Researcher: This site on the small ribosomal subunit protein uS5c from Ochrophyta mixes exposed valines with lysines and arginines. A binder has to cover greasy surface while accommodating positive charge.

The target: MVQEKNTNRNNNRANTNWVRKVVKVRRITKVVKGGKKLRFGALVIIGNEKGLVGVGVGKADDVVEAVKKAANDGRRNLIMVPLTKTFSIPHVSTGQFGASNVLLKPASAGSGVIAGGSVRTLLEAAGVQNIMAKQLGSNNLLNNARATVCALQALKTLK

The starting 65-residue minibinder: DNPYYFPDGDPDVLSLEELIPLVARHSPRYNRIMRRAYREGRAEAVMQAFWDMLDEMEAEERRRQ

The predicted pose of the binder on its target:
């Protein structure tokens, strides 16, 4: 049980560490010489529920590989969210990506995550428990996720 | 309602029903687990089985290196 990393242990890591959510998988049809070739694109959100969260995309000829690539991409692009003591954000923020515009507002303890689509998935994976989010533009899941990352990156810690 | 897998209006987006058969070539066992969970309306269990399969595959790949 000791190999790949310094601790080659078979333990229950799913209980303690990382949230992994497949937001979507879609078909990508490529026209090549000799016909059509089917590929897959995956959008994955990775987070530790303790402030780290990432958005990843991957493409492959096989759906399993596309998701694996997307998960790895998300791990390479982690950001840190400055969570408050009540697991909210310190102030109002907005983010834009493409035609997507996302507004984030702090919320009091017990409010829950008031968000939809990929925005909700990303905020939950980051460990945000009390927040209000509004999608003010496009419905595009990837662009809304990336706009949310922009809004989260703009957050300032009070110090 | 599937918080892990939802379409965005793109007709090319795979549903869970369409995703599950694509798993069979990798693991008939996990394919069966996913199909059962899907019939029972447990979308989270479908996706957990999918991730469990990926973890096993990654672990096997590391052992071969």
């Amino acid at each position: 049980m000791v190999q790949e990393k310094n601790t080659n242990r078979n333990n229950n890591r799913a209980n303690t560490n990382w949230v992994r959510k497949v937001v979507k998988v879609r078909r990508i049809t490529k026209v090549v010489k000799g016909g059509k070739k089917l590929r897959f694109g995956a959008l994955v959100i990775i987070g530790n529920e303790k402030g780290l969260v990432g958005v990843g995309v991957g493409k492959a000829d096989d759906v399993v590989e596309a998701v694996k690539k997307a998960a790895n991409d998300g791990r390479r692009n982690l950001i840190m969210v400055p969570l408050t003591k009540t697991f909210s954000i310190p102030h109002v923020s907005t983010g834009q990506f493409g035609a997507s515009n996302v507004l984030l507002k702090p919320a009091s303890a017990g409010s829950g995550v008031i968000a939809g689509g990929s925005v909700r998935t990303l905020l939950e994976a980051a460990g945000v428990q009390n927040i209000m989010a509004k999608q003010l533009g496009s419905n595009n899941l990837l662009n809304n996720a990336r706009a949310t990352v922009c809004a989260l990156q703009a957050l300032k810690t009070l110090k | 309602d599937n918080p892990y897998y939802f379409p965005d209006g793109d007709p090319d987006v795979l549903s869970l029903e369409e995703l599950i058969p694509l798993v069979a070539r990798h693991s008939p066992r996990y394919n069966r687990i996913m199909r059962r969970a899907y019939r029972e309306g447990r979308a989270e269990a479908v996706m957990q089985a999918f991730w469990d399969m990926l973890d096993e595959m990654e672990a096997e790949e590391r052992r071969r290196q």

Modeller: All structures and effects on binding here are computed, not measured, and may be mistaken. Each variant carries substitutions in the binder and is compared with the reference, the best design so far.

Researcher: What happens with Phe6→Arg, Pro7→Met and Phe50→Tyr?

Modeller: They are expected to reduce affinity sharply. Phe6 lay against target Val23 and Leu141, and Phe50 against target Val67. Polar groups may suit those spots poorly, but the variant cannot be placed reliably.

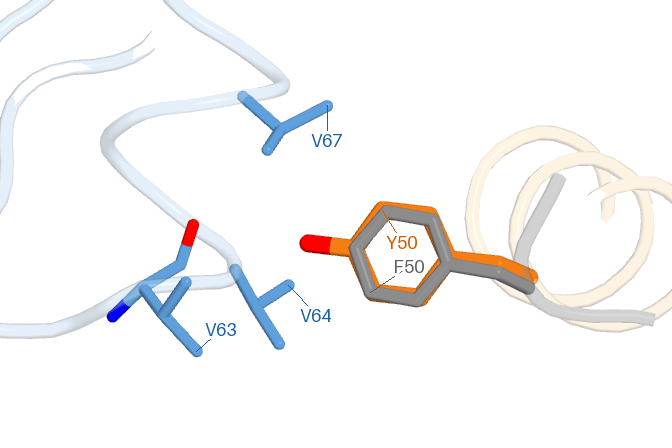
Phe50→Tyr, with the old side chain gray, the new one orange, and target Val63, Val64 and Val67 blue. Each close-up shows one of several predicted models, with close polar atoms joined by dashes; a bond that most other predictions lack is treated as absent in the text.

Researcher: Leu54→Phe, Asp55→Phe and Met57→Arg, in the third helix?

Modeller: A large drop in affinity is predicted. Phe54 reaches more target residues, but position 55 gives up its salt bridge to target Arg20, and position 57 leaves target Val64.

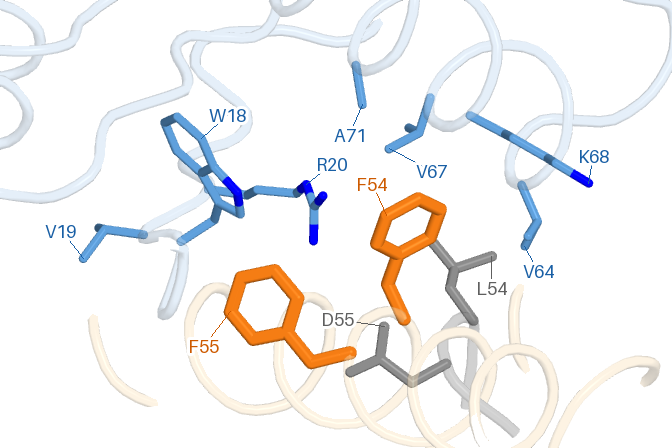
Leu54→Phe and Asp55→Phe beside target Arg20, Val64, Val67 and Lys68.

Researcher: Tyr4→Phe, Leu14→Val and Ala59→Tyr?

Modeller: These are expected to reduce affinity. As the binder shifts, position 4 trades a hydrogen bond to target Lys21 for packing around target Val57 and Leu142. Val14 keeps its backbone pairing, and no single cause stands out.

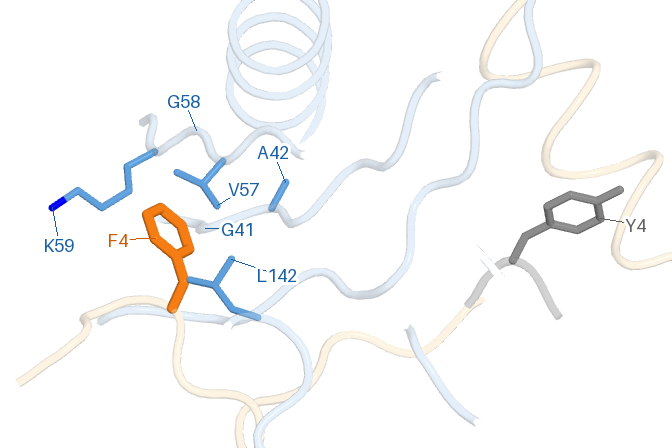
Tyr4→Phe near target Val57 and Leu142, with the old binder overlaid on the new pose.

Researcher: Asp12→Gly with Asp55→Asn?

Modeller: Predicted affinity falls steeply. Gly12 keeps the backbone bond to target Arg27, while Asn55 replaces the salt bridge to target Arg20 with a hydrogen bond. Lost charge or a floppier loop could be responsible.

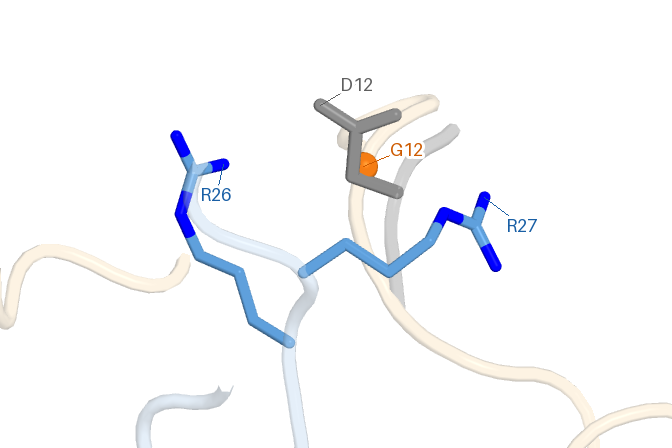
Asp12→Gly beside target Arg26 and Arg27.

Researcher: Tyr5→Asn, His26→Tyr and Leu54→Met?

Modeller: Weaker binding is expected. Tyr26 retains the hydrogen bond to target Asp62 and Met54 extends its packing, but position 5 loses target Val22, Lys24 and Val25, which may outweigh that.

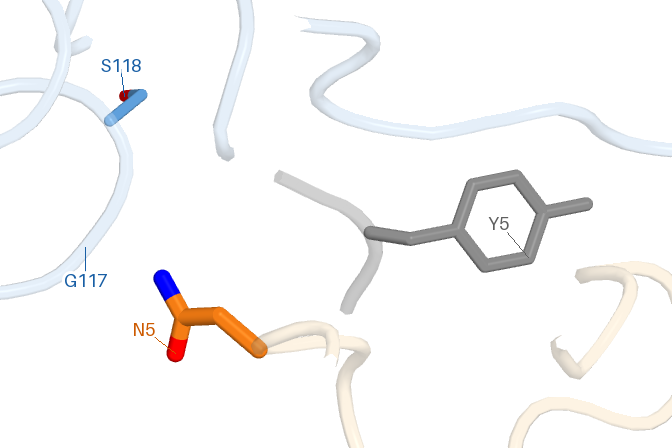
Tyr5→Asn near target Gly117 and Ser118, with the old binder overlaid on the new pose.

Researcher: Phe6→Leu, Glu18→Tyr and Leu19→Tyr?

Modeller: This variant is expected to reduce affinity greatly. Glu18 paired with target Arg27 and Leu19 touched target Val63. Tyrosine cannot supply that salt bridge, but without a dependable pose the cause stays uncertain.

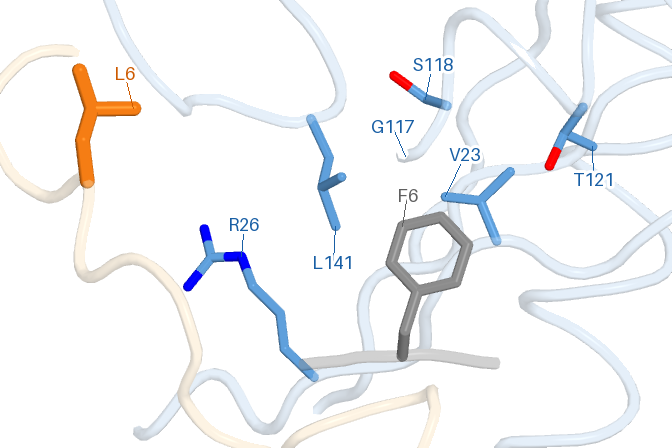
Phe6→Leu overlaid on the earlier pose, near target Val23, Gly117 and Leu141.

Researcher: Asp12→Tyr, Leu54→Val and Glu61→Arg?

Modeller: Modelled binding is much weaker. Tyr12 adds packing against target Arg27, but Val54 leaves target Val64. Position 61 loses its salt bridge to target Lys68, although binder Glu58 takes that over.

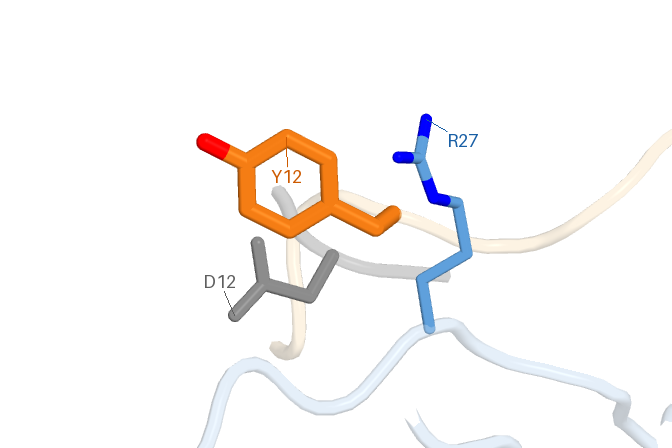
Asp12→Tyr beside target Arg27.

Researcher: Pro7→Ser and Val13→Ile?

Modeller: The pair is expected to enhance affinity, and becomes the reference. Ile13 rests on target Lys24 as valine did, and position 7 still has no stable partner. Binder Leu14 gains target Arg26 while Tyr4 and Tyr5 shed packing, so contacts do not clearly explain the gain.

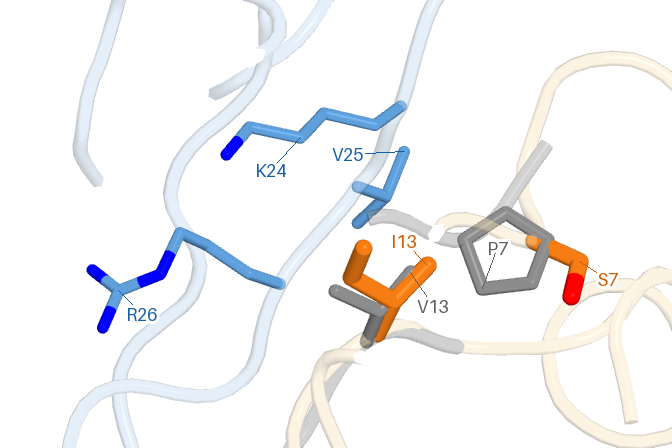
Val13→Ile and Pro7→Ser with target Lys24, Val25 and Arg26.

Researcher: Tyr4→Asp, His26→Tyr and Ala59→Glu?

Modeller: A large loss of affinity is expected. Neither new acid finds a partner, and Tyr26 still bonds to target Asp62. The binder shifts and its Phe50 leaves target Val64, which may contribute.

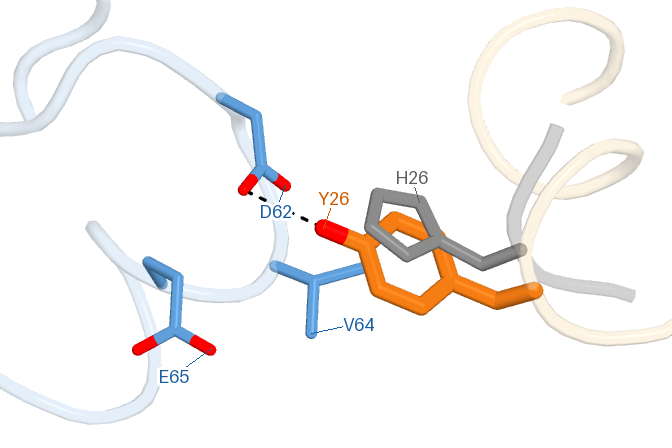
His26→Tyr beside target Asp62, Val64 and Glu65.

Researcher: Tyr5→Asn, Asp12→Asn and Val23→Met?

Modeller: Together they are expected to enhance affinity, so all are carried forward. Position 5 swaps packing on target Val23 for a backbone hydrogen bond with target Arg26. Asn12 adds packing on target Arg27, and Met23 only grazes the target. The binder shifts, and its Asp1 and Asn2 also engage target Arg26. Asn5 appeared in a less favored variant earlier, so context probably matters.

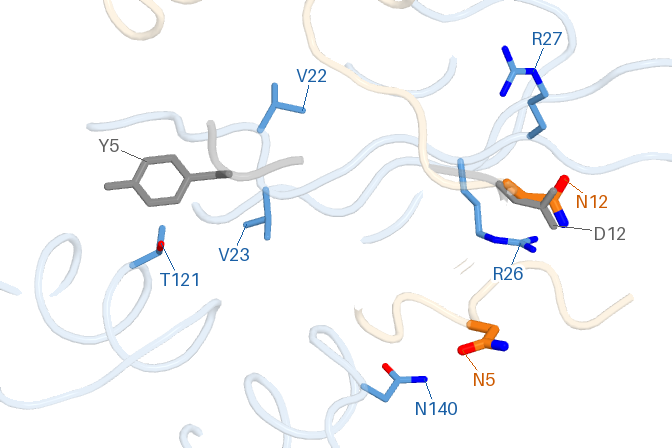
Asp12→Asn and Tyr5→Asn with target Val23, Arg26 and Arg27.

Researcher: Leu14→Ser with Leu22→Ile?

Modeller: Computed affinity drops heavily. Ile22 preserves contact with target Phe40 and Val63. Ser14, the likelier cause, loses both the backbone pairing with target Val25 and the packing on target Val25, Arg27 and Phe40.

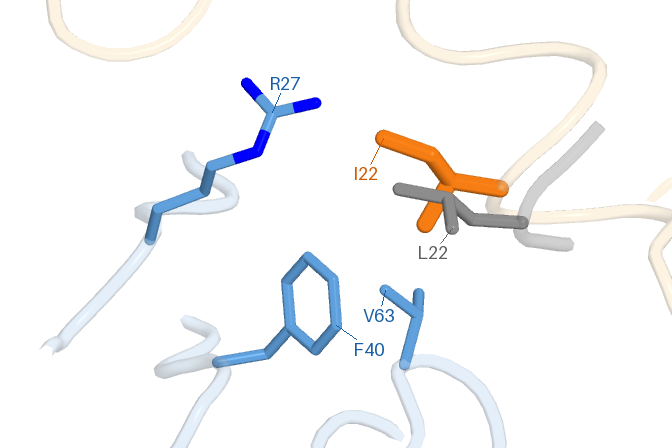
Leu22→Ile near target Arg27, Phe40 and Val63.

Researcher: Asn2→Asp and Tyr4→Phe?

Modeller: Predicted affinity is essentially unchanged, and the reference stays. Asp2 keeps the backbone bond to target Arg26. Phe4 loses one to target Asn140 but adds packing on target Val57 and Lys59, perhaps an even trade.

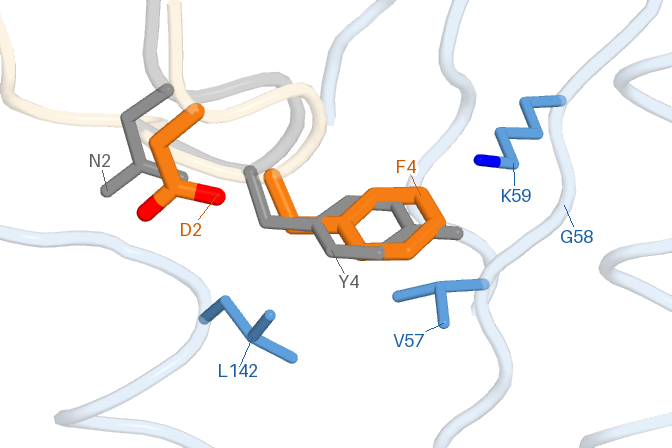
Tyr4→Phe and Asn2→Asp with target Val57, Lys59 and Leu142.

Researcher: Pro3→Glu, Tyr4→Asp and Asp8→Glu?

Modeller: This combination is expected to enhance affinity and becomes the reference. Where proline only packed, Glu3 forms salt bridges with target Lys30 and Lys59. Asp4 also pairs with that Lys59, and Glu8 settles on target Leu141. Charge matching plausibly helps, although binder Asp10 loses its bridge to target Arg26. Asp4 had no partner in the earlier variant, before the loop found this position.

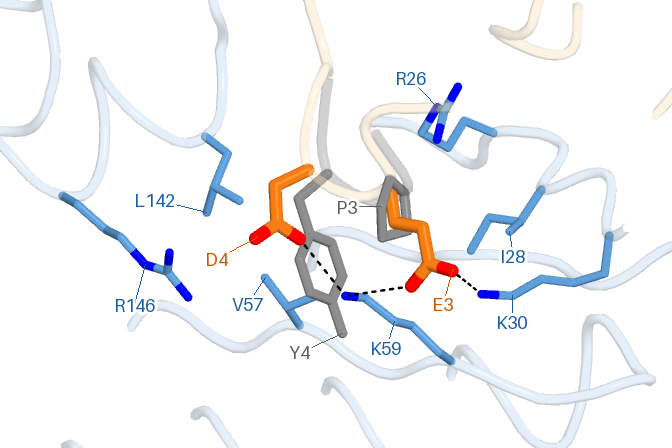
Tyr4→Asp and Pro3→Glu near target Arg26, Lys30 and Lys59.

Researcher: Glu3→Tyr and Phe6→Asp?

Modeller: They are expected to reduce affinity. Tyr3 loses the lysine bridges. In the reference, Phe6 nestles among target Lys24, Arg26, Gly41, Ala42, Leu43 and Leu142, whereas Asp6 merely brushes target Asn139.

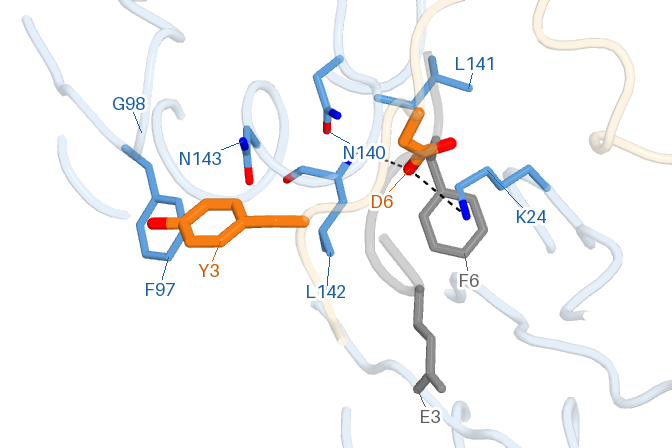
Phe6→Asp and Glu3→Tyr with target Lys24, Asn140, Leu141 and Leu142.

Researcher: Asn5→Gln, Asn12→Tyr and His26→Leu?

Modeller: Far weaker binding is predicted. The replaced residues made hydrogen bonds to target Arg26, Arg27 and Asp62, respectively. Leucine's side chain cannot make one, but the new complex is too uncertain to interpret.

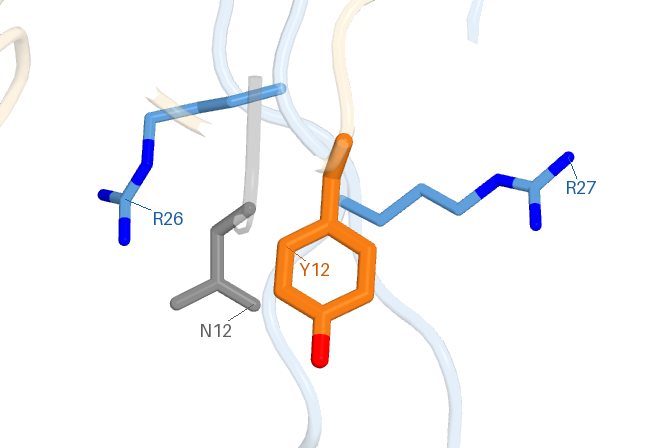
Asn12→Tyr with target Arg26 and Arg27.

Researcher: Phe6→Glu and Ser7→His?

Modeller: Expected affinity declines. Glu6 makes salt bridges to target Lys24 and Arg26 but surrenders most of the ring's packing, and His7 touches target Asn139 without serine's hydrogen bond. The new charge pairs apparently cannot compensate.

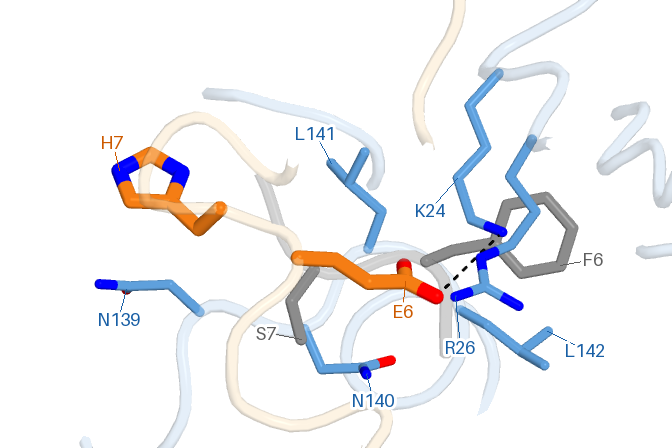
Phe6→Glu and Ser7→His near target Lys24, Arg26 and Asn139, with the old binder overlaid on the new pose.

Researcher: Phe50→Thr and Asp55→Asn?

Modeller: That variant is expected to reduce affinity greatly. The smaller Thr50 loses target Val64 and Val67, and Asn55 again offers target Arg20 a hydrogen bond in place of a salt bridge.

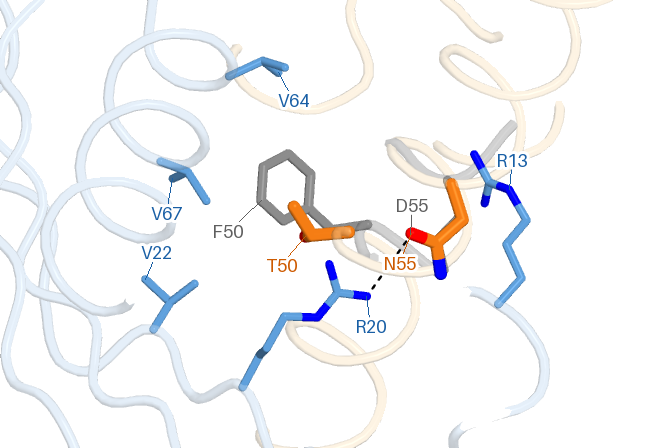
Phe50→Thr and Asp55→Asn with target Arg20, Val64 and Val67.

Researcher: Which design comes out best overall?

Modeller: The one carrying Pro3→Glu, Tyr4→Asp, Tyr5→Asn, Pro7→Ser, Asp8→Glu, Asp12→Asn, Val13→Ile and Val23→Met. It is predicted to bind far better than the start, with a confidently modelled interface.

Its sequence: DNEDNFSEGDPNILSLEELIPLMARHSPRYNRIMRRAYREGRAEAVMQAFWDMLDEMEAEERRRQ

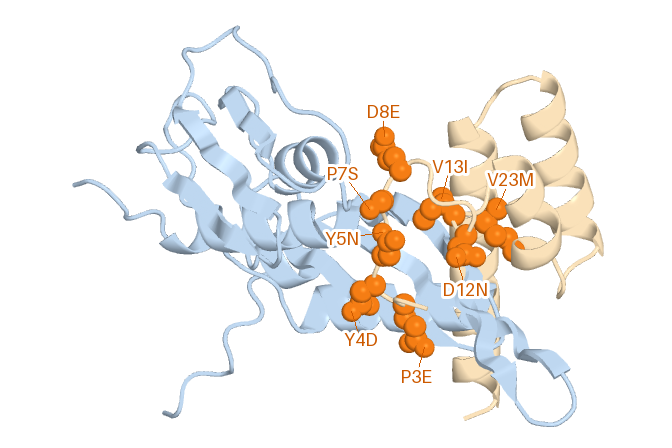
The final complex, with the target pale blue, the binder pale orange and the substituted side chains as orange spheres.

Researcher: What does this target want from a binder?

Modeller: The predictions favor hydrophobic anchors bordered by well-placed acids, though substitutions always came in groups, so individual roles are inferred. The binder's anchors are an aromatic ring at 6, a leucine at 14 whose backbone pairs with the target strand, and Phe50 against the target's helical valines. Binder Trp51, never varied, packs nearby.

Acids are favored at binder positions 3 and 4 for the target lysines, at 18 for target Arg27 and at 55 for target Arg20. Binder Asn5 and Asn12 supply backbone hydrogen bonds, and His26 bonds to target Asp62.

The predictions argue against making the anchors smaller or polar, neutralizing Asp55, or replacing His26 or Leu54, even when the replacement keeps or adds contacts. New charge seems useful where it reaches a partner without displacing an anchor.